# Mutating a minibinder against a bacterial HPt domain-containing protein

Target, an HPt domain-containing protein: MSDTLSVLDQNLAIQVVSGNKKLADDLLVMLIKELPEYTQDIQEELQNNNREELRKIIHKLHGGLRYVGAPALMDIVSRTDIELFELSDEQLKLNITRIYQEIDRLIKEEKYSKTQS

Starting minibinder: DEAEELYEKYKKKFEAGAKSEDPEERKIAKKFIKILKKARASGSPDVQLLFYKIERDYDFELDELRYERRR

Computed backbone of the complex, before any changes:
């Protein structure tokens, strides 16, 4: 398997919405607008050591990523969702740090794509 | 019309849920049928975005119900 996942895959995003590029772009914008609240909620529940609530937030984000083409973010979010209760505290914090990094990369990549249009 | 095709697709999905043997799944499905119809009736220029958001929220509620039943 490839060790490198793209931050944004526009072909995948367009595929989800049956070829409607404008709708794919709008769905990505909608998700990006939601991401700050996700990061705030994740940080709060991580600080409270509340894995049940953290699982719920991660699972909701995982579901939302089905509608956009963000393979790198999807990979870390899906693995964290699946393994939530098996991860040590240290590994969970590393996964969450990686989630924050991939969120930042996605936001920056979407901004860059707008300036190239 | 792409928006009407999407509406019918999700309406059909939720109607199947309204026939579930699980009464709580039927409640969720009936709730989301009403939400979907209100979104369609709204005349929003972003109605397709609303349909995708509604379907996403439906799947999440269903997943959470099933998770709670396995605990």
């Amino acid at each position: 398997m490839s060790d490198t996942l793209s931050v944004l895959d526009q072909n995948l995003a367009i595929q989800v919405v049956s070829g409607n590029k404008k709708l794919a772009d709008d769905l990505l914008v909608m998700l990006i607008k939601e991401l700050p609240e996700y990061t705030q909620d994740i940080q709060e529940e991580l600080q409270n050591n509340n894995r049940e609530e953290l699982r719920k937030i991660i699972h909701k984000l995982h579901g939302g990523l089905r509608y956009v083409g963000a393979p790198a973010l999807m990979d870390i979010v899906s693995r964290t969702d699946i393994e939530l209760f098996e991860l040590s505290d240290e590994q969970l914090k590393l996964n969450i740090t990686r989630i924050y990094q991939e969120i930042d990369r996605l936001i920056k990549e979407e901004k860059y794509s707008k300036t190239q249009s | 019309d792409e928006a009407e095709e999407l509406y019918e697709k999700y309406k059909k999905k939720f109607e199947a849920g309204a026939k579930s043997e699980d009464p709580e799944e039927r409640k969720i499905a009936k709730k989301f049928i009403k939400i979907l119809k209100k979104a369609r009736a709204s005349g929003s220029p972003d109605v397709q975005l609303l349909f995708y958001k509604i379907e996403r929220d439906y799947d999440f509620e269903l997943d959470e119900l099933r998770y709670e039943r396995r605990r």

Every structure and every effect on binding here is a computational prediction, not a measurement.

## Step 1: K53M and D59W

Is predicted binding enhanced by the binder mutations K53M and D59W?

Result: No, greatly diminished.

In helix 3 of the binder, K53 lies against target M30 and D59 forms a salt bridge with target R66. Both charges disappear, and the variant cannot be placed reliably, so the cause is unclear. The starting sequence remains the working design, the one each step builds on.

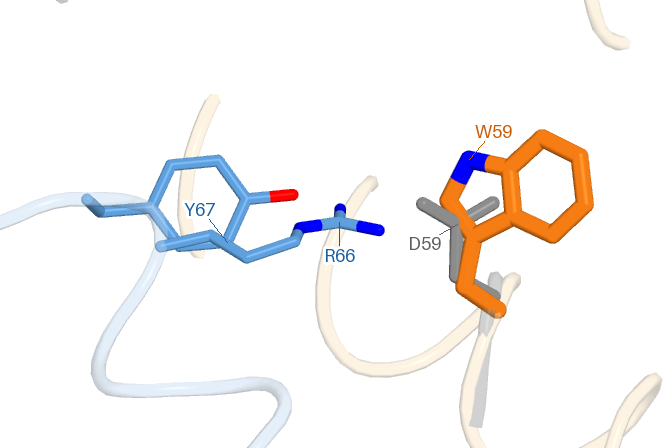
D59W overlaid on the earlier pose near target R66 and Y67, with the old side chain gray, the new one orange and target residues blue. The close-ups each come from a single predicted structure, whose polar contacts are dashed; only those that persist from model to model count as bonds in the text.

## Step 2: E2W and R56D

Do E2W and R56D leave the target bound more firmly in the model?

Result: No, far less firmly.

In binder helix 1, W2 trades a hydrogen bond to target N20 for contact with S18. Binder R56 paired with target E34 and rested against G64 and Y67. Aspartate keeps the Y67 contact but pairs with target K60 and R66, while binder K53 leaves M30 for E34. The new salt bridges apparently don't compensate, and both mutations are dropped.

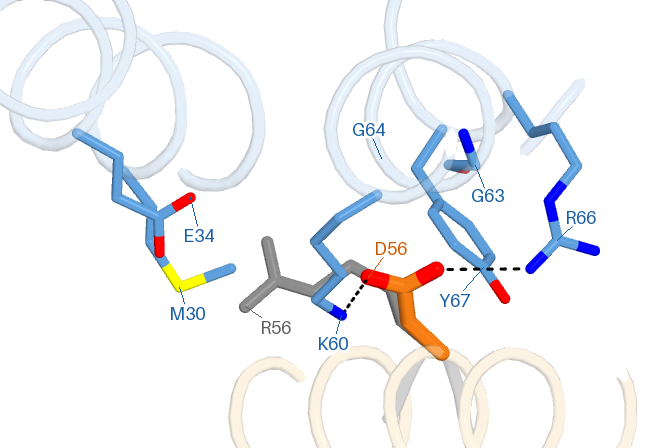
R56D among target M30, E34, K60, G63, G64, R66 and Y67.

## Step 3: L49Y and Y67D

Is the L49Y, Y67D variant predicted to be a stronger binder?

Result: No, a much weaker one.

Binder L49 nestles against target D26 and L27. Farther along helix 3, binder Y67 hydrogen-bonds to target E52 and leans on R55. No dependable complex emerges. Tyrosine may crowd the first site, or aspartate may repel E52. Neither is kept.

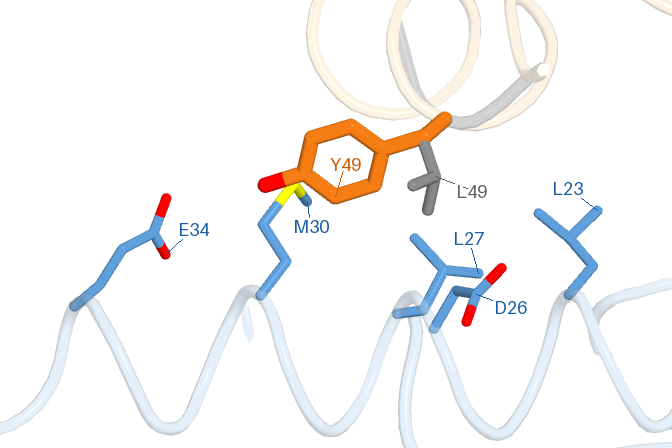
L49Y overlaid on the earlier pose, near target L23, D26, L27, M30 and E34.

## Step 4: Q48V and L49R

What happens to predicted binding with Q48V and L49R?

Result: It likely falls sharply.

Binder Q48 touches target L23, next to L49's contact with L27. Valine shortens the reach, and arginine brings a charge to these leucines. Either could spoil nonpolar packing, but the binding position is too uncertain to tell. Both are discarded.

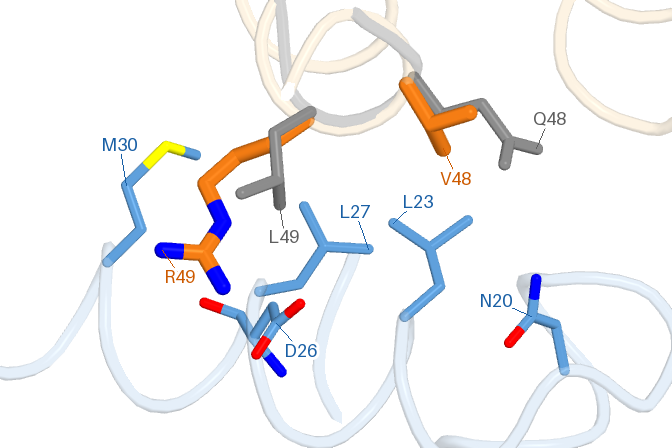
Q48V and L49R overlaid on the earlier pose, near target N20, L23, D26, L27 and M30.

## Step 5: Y52D and E55Q

Do Y52D and E55Q enhance computed binding?

Result: No, they diminish it severely.

Binder Y52 covers a hydrophobic patch of target V17, L23, L27 and Y67, while binder E55 pairs with target R66 and hydrogen-bonds to Y67. The variant has no trustworthy placement. Burying aspartate in that patch is plausibly costly, and glutamine cannot form the salt bridge. The working design stands.

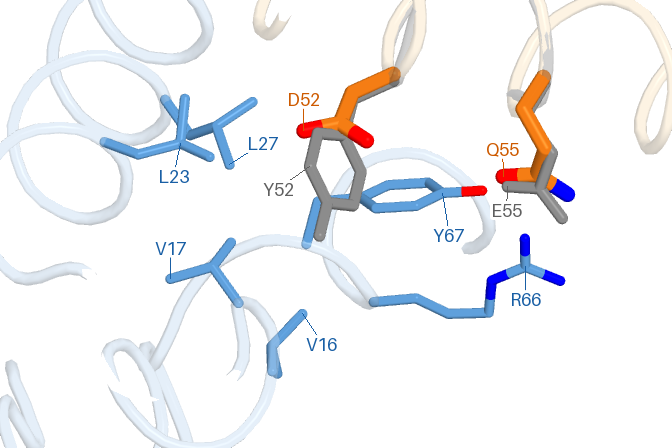
Y52D and E55Q overlaid on the earlier pose, near target V16, V17, L23, L27, R66 and Y67.

## Step 6: Y52F and F60V

Would Y52F with F60V be expected to hold the target more firmly?

Result: No, much less firmly.

Binder position 52 loses only a hydroxyl. Position 60 loses a whole ring, which lay across target K56, H59 and K60. That makes F60V the likelier culprit, though the model offers no reliable arrangement to inspect. The pair is set aside.

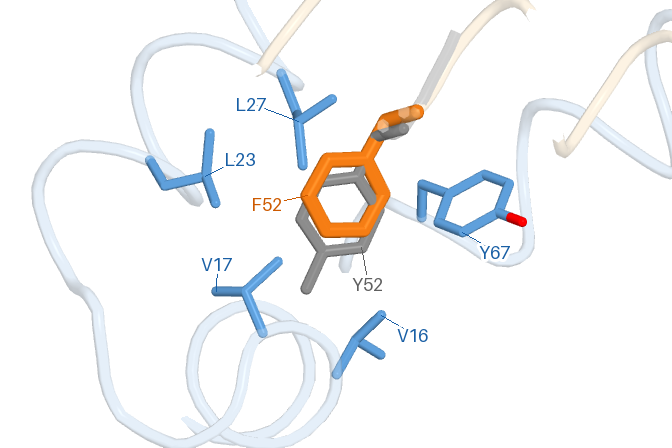
Y52F beside target V16, V17, L23, L27 and Y67.

## Step 7: Y52Q and D63E

Does the Y52Q, D63E variant come out as a stronger binder?

Result: No, it is predicted to be far weaker.

Glutamine offers a polar amide to the hydrophobic patch. Glutamate lengthens binder D63, which hydrogen-bonded to target H59. Either might upset the fit, and the docking is left unresolved. Neither carries forward.

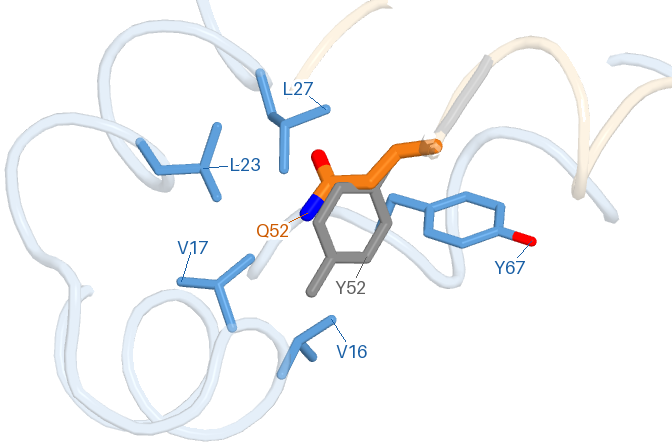
Y52Q overlaid on the earlier pose, near target V16, V17, L23, L27 and Y67.

## Step 8: F60L and E64Q

How does modelled binding respond to F60L and E64Q?

Result: It likely drops steeply.

Leucine keeps binder position 60 hydrophobic but lacks the flat ring. Glutamine removes the charge that paired binder E64 with target R55. The complex is too uncertain to separate these effects, and both mutations are dropped.

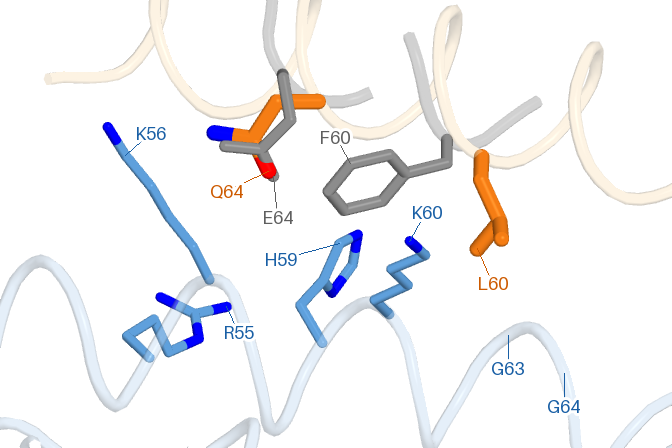
F60L and E64Q near target R55, K56, H59, K60, G63 and G64.

## Step 9: D59N and L65V

Is predicted binding enhanced by D59N and L65V?

Result: Yes, enhanced.

Binder position 59 exchanges its salt bridge with target R66 for a hydrogen bond to target Y67. A neutral amide may suit this spot beside an aromatic ring. Binder position 65, also in helix 3, makes no lasting target contact either way, though an indirect effect is possible. Both mutations enter the working design.

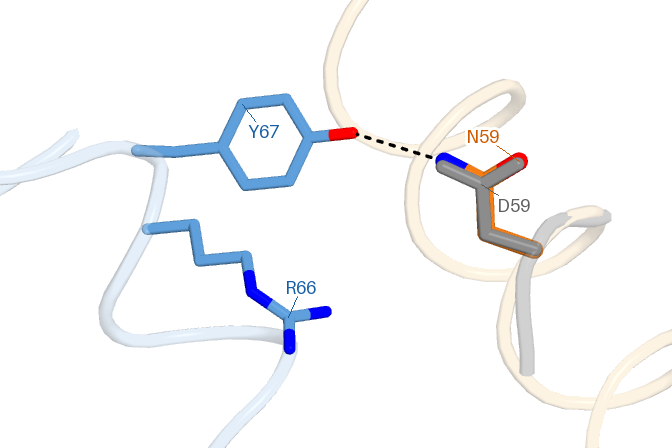
D59N beside target R66 and Y67.

## Step 10: R56I and Y67Q

Do R56I and Y67Q give a firmer predicted grip than the working design has?

Result: No, a far looser one.

Isoleucine cannot reproduce binder R56's salt bridge with target E34, and glutamine lacks the ring that binder Y67 laid against target R55. Either loss could matter, but no credible complex shows which. Neither is retained.

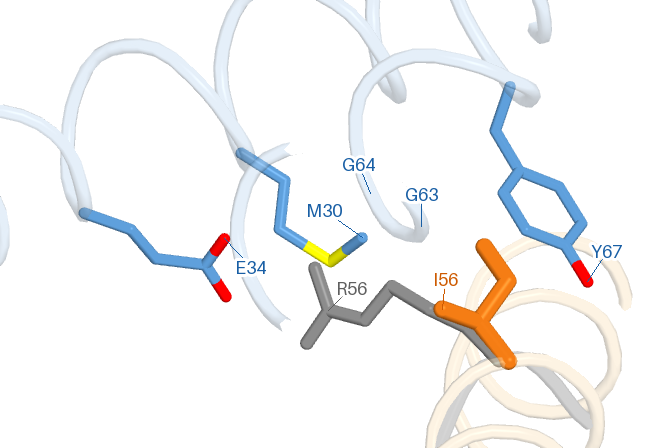
R56I overlaid on the earlier pose, near target M30, E34, G63, G64 and Y67.

## Step 11: K53V and E64Y

Is the K53V, E64Y variant a stronger binder in the model?

Result: No, it's much weaker.

Valine may be too short to follow binder K53 to target M30, and it favors helices less. Tyrosine gives up binder E64's charge pairing with target R55. The variant's placement is unreliable, and it is discarded.

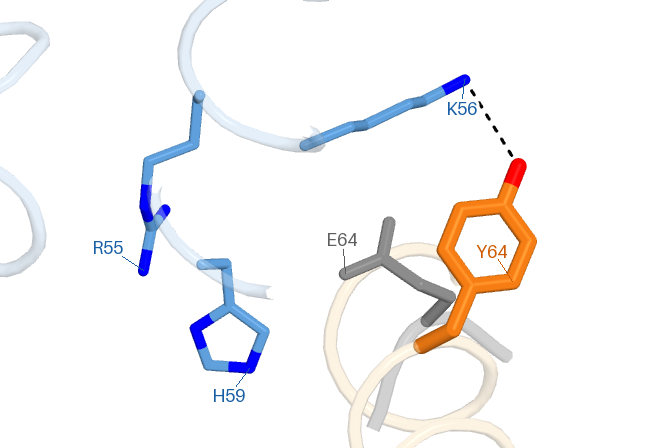
E64Y near target R55, K56 and H59.

## Step 12: D63N and R71M

What do D63N and R71M do to predicted binding?

Result: It likely goes down a long way.

Binder D63's hydrogen bond to target H59 dwindles to a glancing touch with asparagine. At the binder's tail, R71 had a salt bridge with target E52, whereas methionine finds no regular partner. Binder Y67 gains contact with E52, apparently too little to offset the polar losses. Both are dropped.

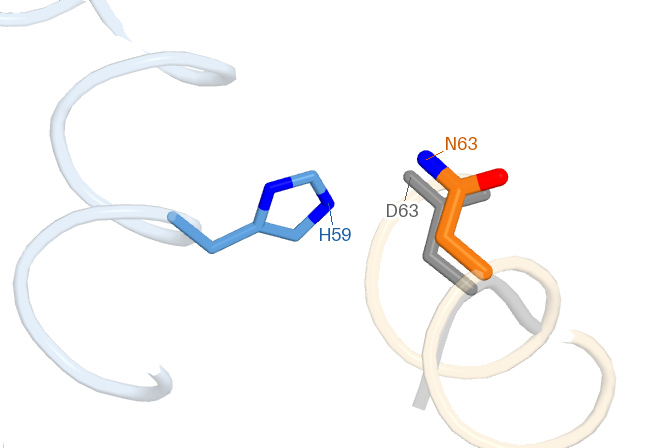
D63N beside target H59.

## Step 13: Y10I and Q48M

Is computed binding enhanced in the Y10I, Q48M variant?

Result: Yes, it is enhanced.

Binder M48 meets target L23 as glutamine did, and its nonpolar chain plausibly suits leucine better. Binder D63 also settles against target H59. Position 10, in binder helix 1, has no consistent target contact before or after, but may share the credit. The working design takes both.

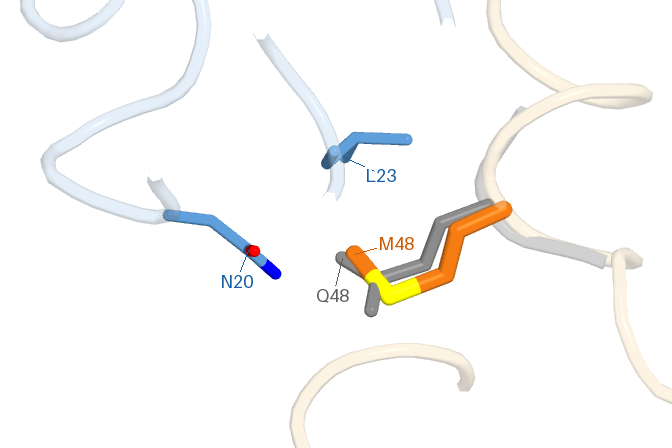
Q48M beside target N20 and L23.

## Step 14: Y52L and N59W

Do Y52L and N59W leave the target more firmly bound?

Result: No, about as firmly, the model predicts.

Binder L52 loses target V17 but keeps L23, L27 and Y67. Binder W59 only grazes target Y67, giving up the hydrogen bond. That bond therefore seems dispensable here, and tryptophan alone may not explain step 1. The working design is unchanged.

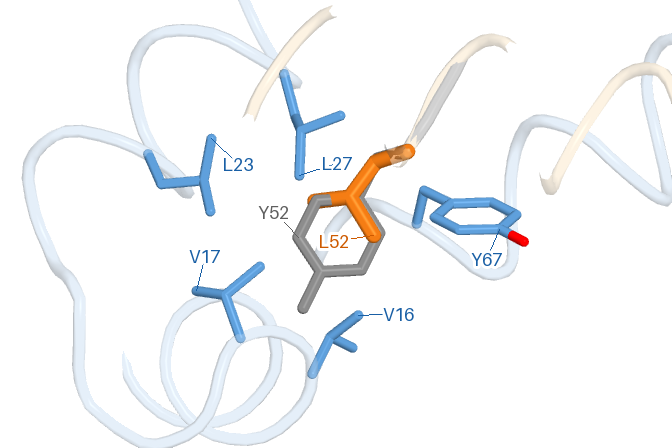
Y52L among target V16, V17, L23, L27 and Y67.

## Step 15: L49F and N59T

Should L49F with N59T make a stronger binder?

Result: No, the prediction is a much weaker one.

Binder F49 touches the same target residues as leucine now does: L23, D26, L27 and M30. Binder T59 loses the hydrogen bond to target Y67 and just brushes R66. Elsewhere, binder E2 loses its bond to target N20, R56 shifts from G64 to M30, and F60 from K56 to G64. The bulkier F49 may be nudging the helix, though threonine could contribute. Neither is kept.

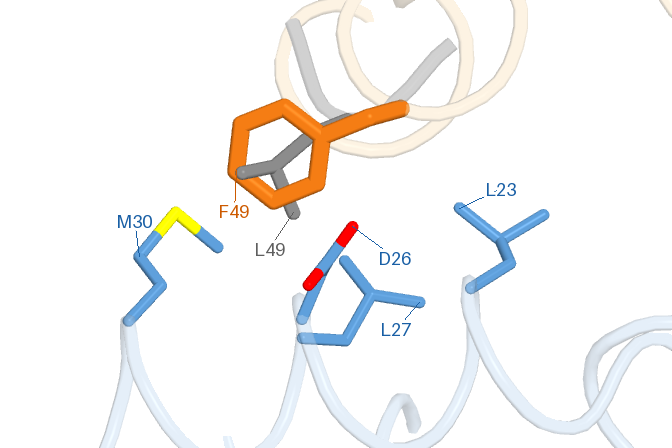
L49F against target L23, D26, L27 and M30.

## Step 16: Y52F and K53R

Where does predicted binding go with Y52F and K53R?

Result: It likely stays put.

Binder F52 keeps tyrosine's contacts with the hydrophobic patch, and R53 still lies against target M30. The hydroxyl appears unnecessary, which strengthens the suspicion of F60V in step 6. With no clear gain, the pair is not adopted.

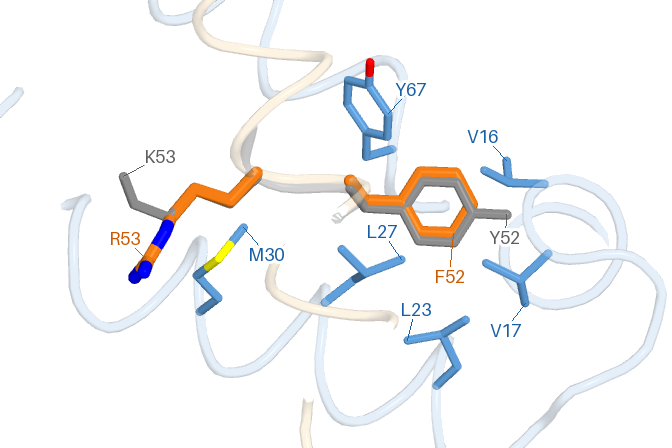
Y52F and K53R near target V16, V17, L23, L27, M30 and Y67.

## Step 17: P23E and K30E

Do P23E and K30E enhance modelled binding?

Result: No, it is essentially unaltered.

Both sit in binder helix 2, and neither the old nor the new side chains engage the target consistently. The added negative charge seems too remote to matter. The working design stays as it is.

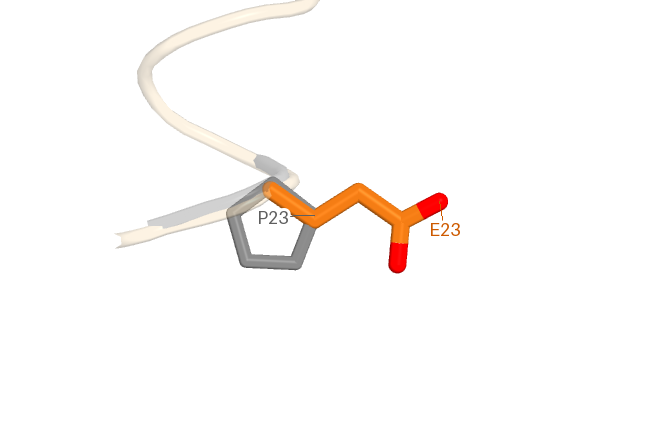
P23E, with no target residue close enough to draw.

## Step 18: F60D and E64Q

Is the target predicted to be held more firmly with F60D and E64Q?

Result: No, far less firmly.

Binder D60 keeps contact with target K60 but loses K56 and H59. Binder Q64 touches target K56 instead of pairing with R55. Binder Y67 reaches target F85 and binder E68 pairs with K56, apparently without making up the loss. Both mutations are dropped.

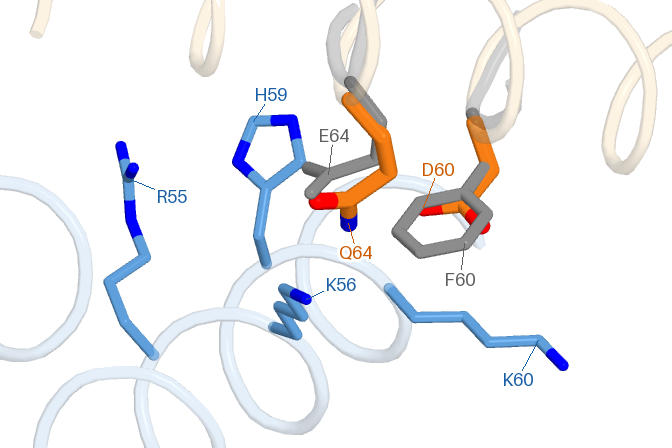
F60D and E64Q near target R55, K56, H59 and K60.

## Step 19: Y52I and E64D

Is the Y52I, E64D variant expected to be a stronger binder?

Result: No, a far weaker one.

Binder I52 loses target V17, as leucine did without evident harm. Binder D64 keeps its charge but loses target R55 and only skims K60. Binder E55 and N59 also lose their hydrogen bonds to target Y67. Aspartate may be too short, or isoleucine's branching may disturb the helix. Neither is kept.

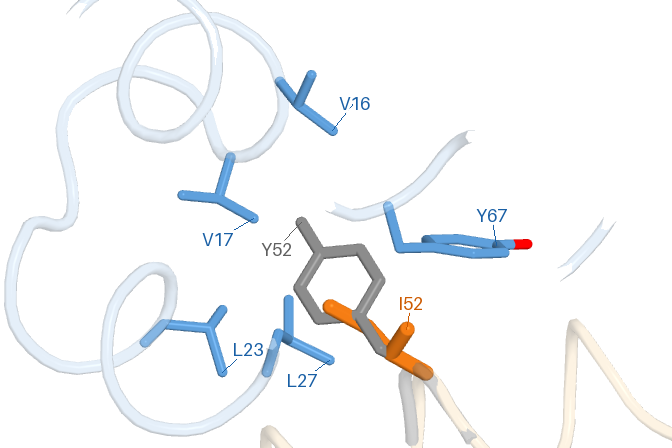
Y52I among target V16, V17, L23, L27 and Y67.

## The final design

The best design comes from step 13. It carries Y10I, Q48M, D59N and L65V, and is predicted to bind better than the start, with a confidently modelled interface.

Final sequence: DEAEELYEKIKKKFEAGAKSEDPEERKIAKKFIKILKKARASGSPDVMLLFYKIERDYNFELDEVRYERRR

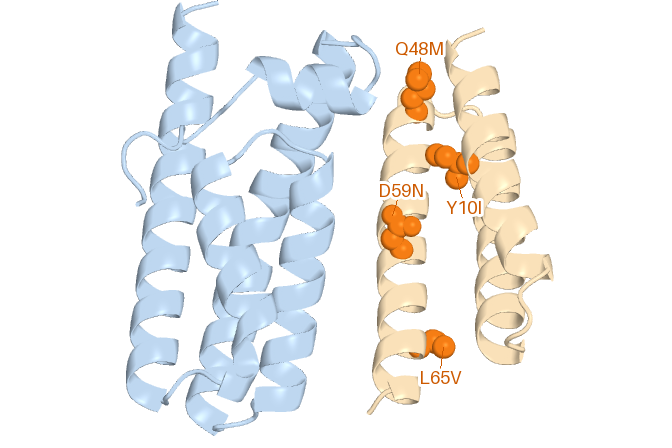
The final complex, with the target pale blue, the binder pale orange and side chains that differ from the start as orange spheres.

## What this target wants from a binder

Binder helix 3 carries most of the interface. Because mutations came in pairs, each position's preference is an inference.

Against target V17, L23, L27, M30 and Y67, the predictions favor nonpolar surface: methionine at binder position 48, leucine at 49, and tyrosine, phenylalanine or leucine at 52. Position 53 takes a long lysine or arginine beside target M30.

In the middle, they favor binder R56 paired with target E34, and F60 across target K56, H59 and K60. Asparagine at binder position 59 is the best-supported choice beside target Y67, though tryptophan can be tolerated.

At the far end, they favor binder D63 for target H59, E64 for target R55, and Y67 and R71 for target E52.

The predictions argue against larger side chains at binder position 49, aspartate or glutamine at 52, removing the charge at 56 or the ring at 60, and shortening or neutralizing E64. New salt bridges alone are no sign of progress, as several appear in variants predicted to bind far worse.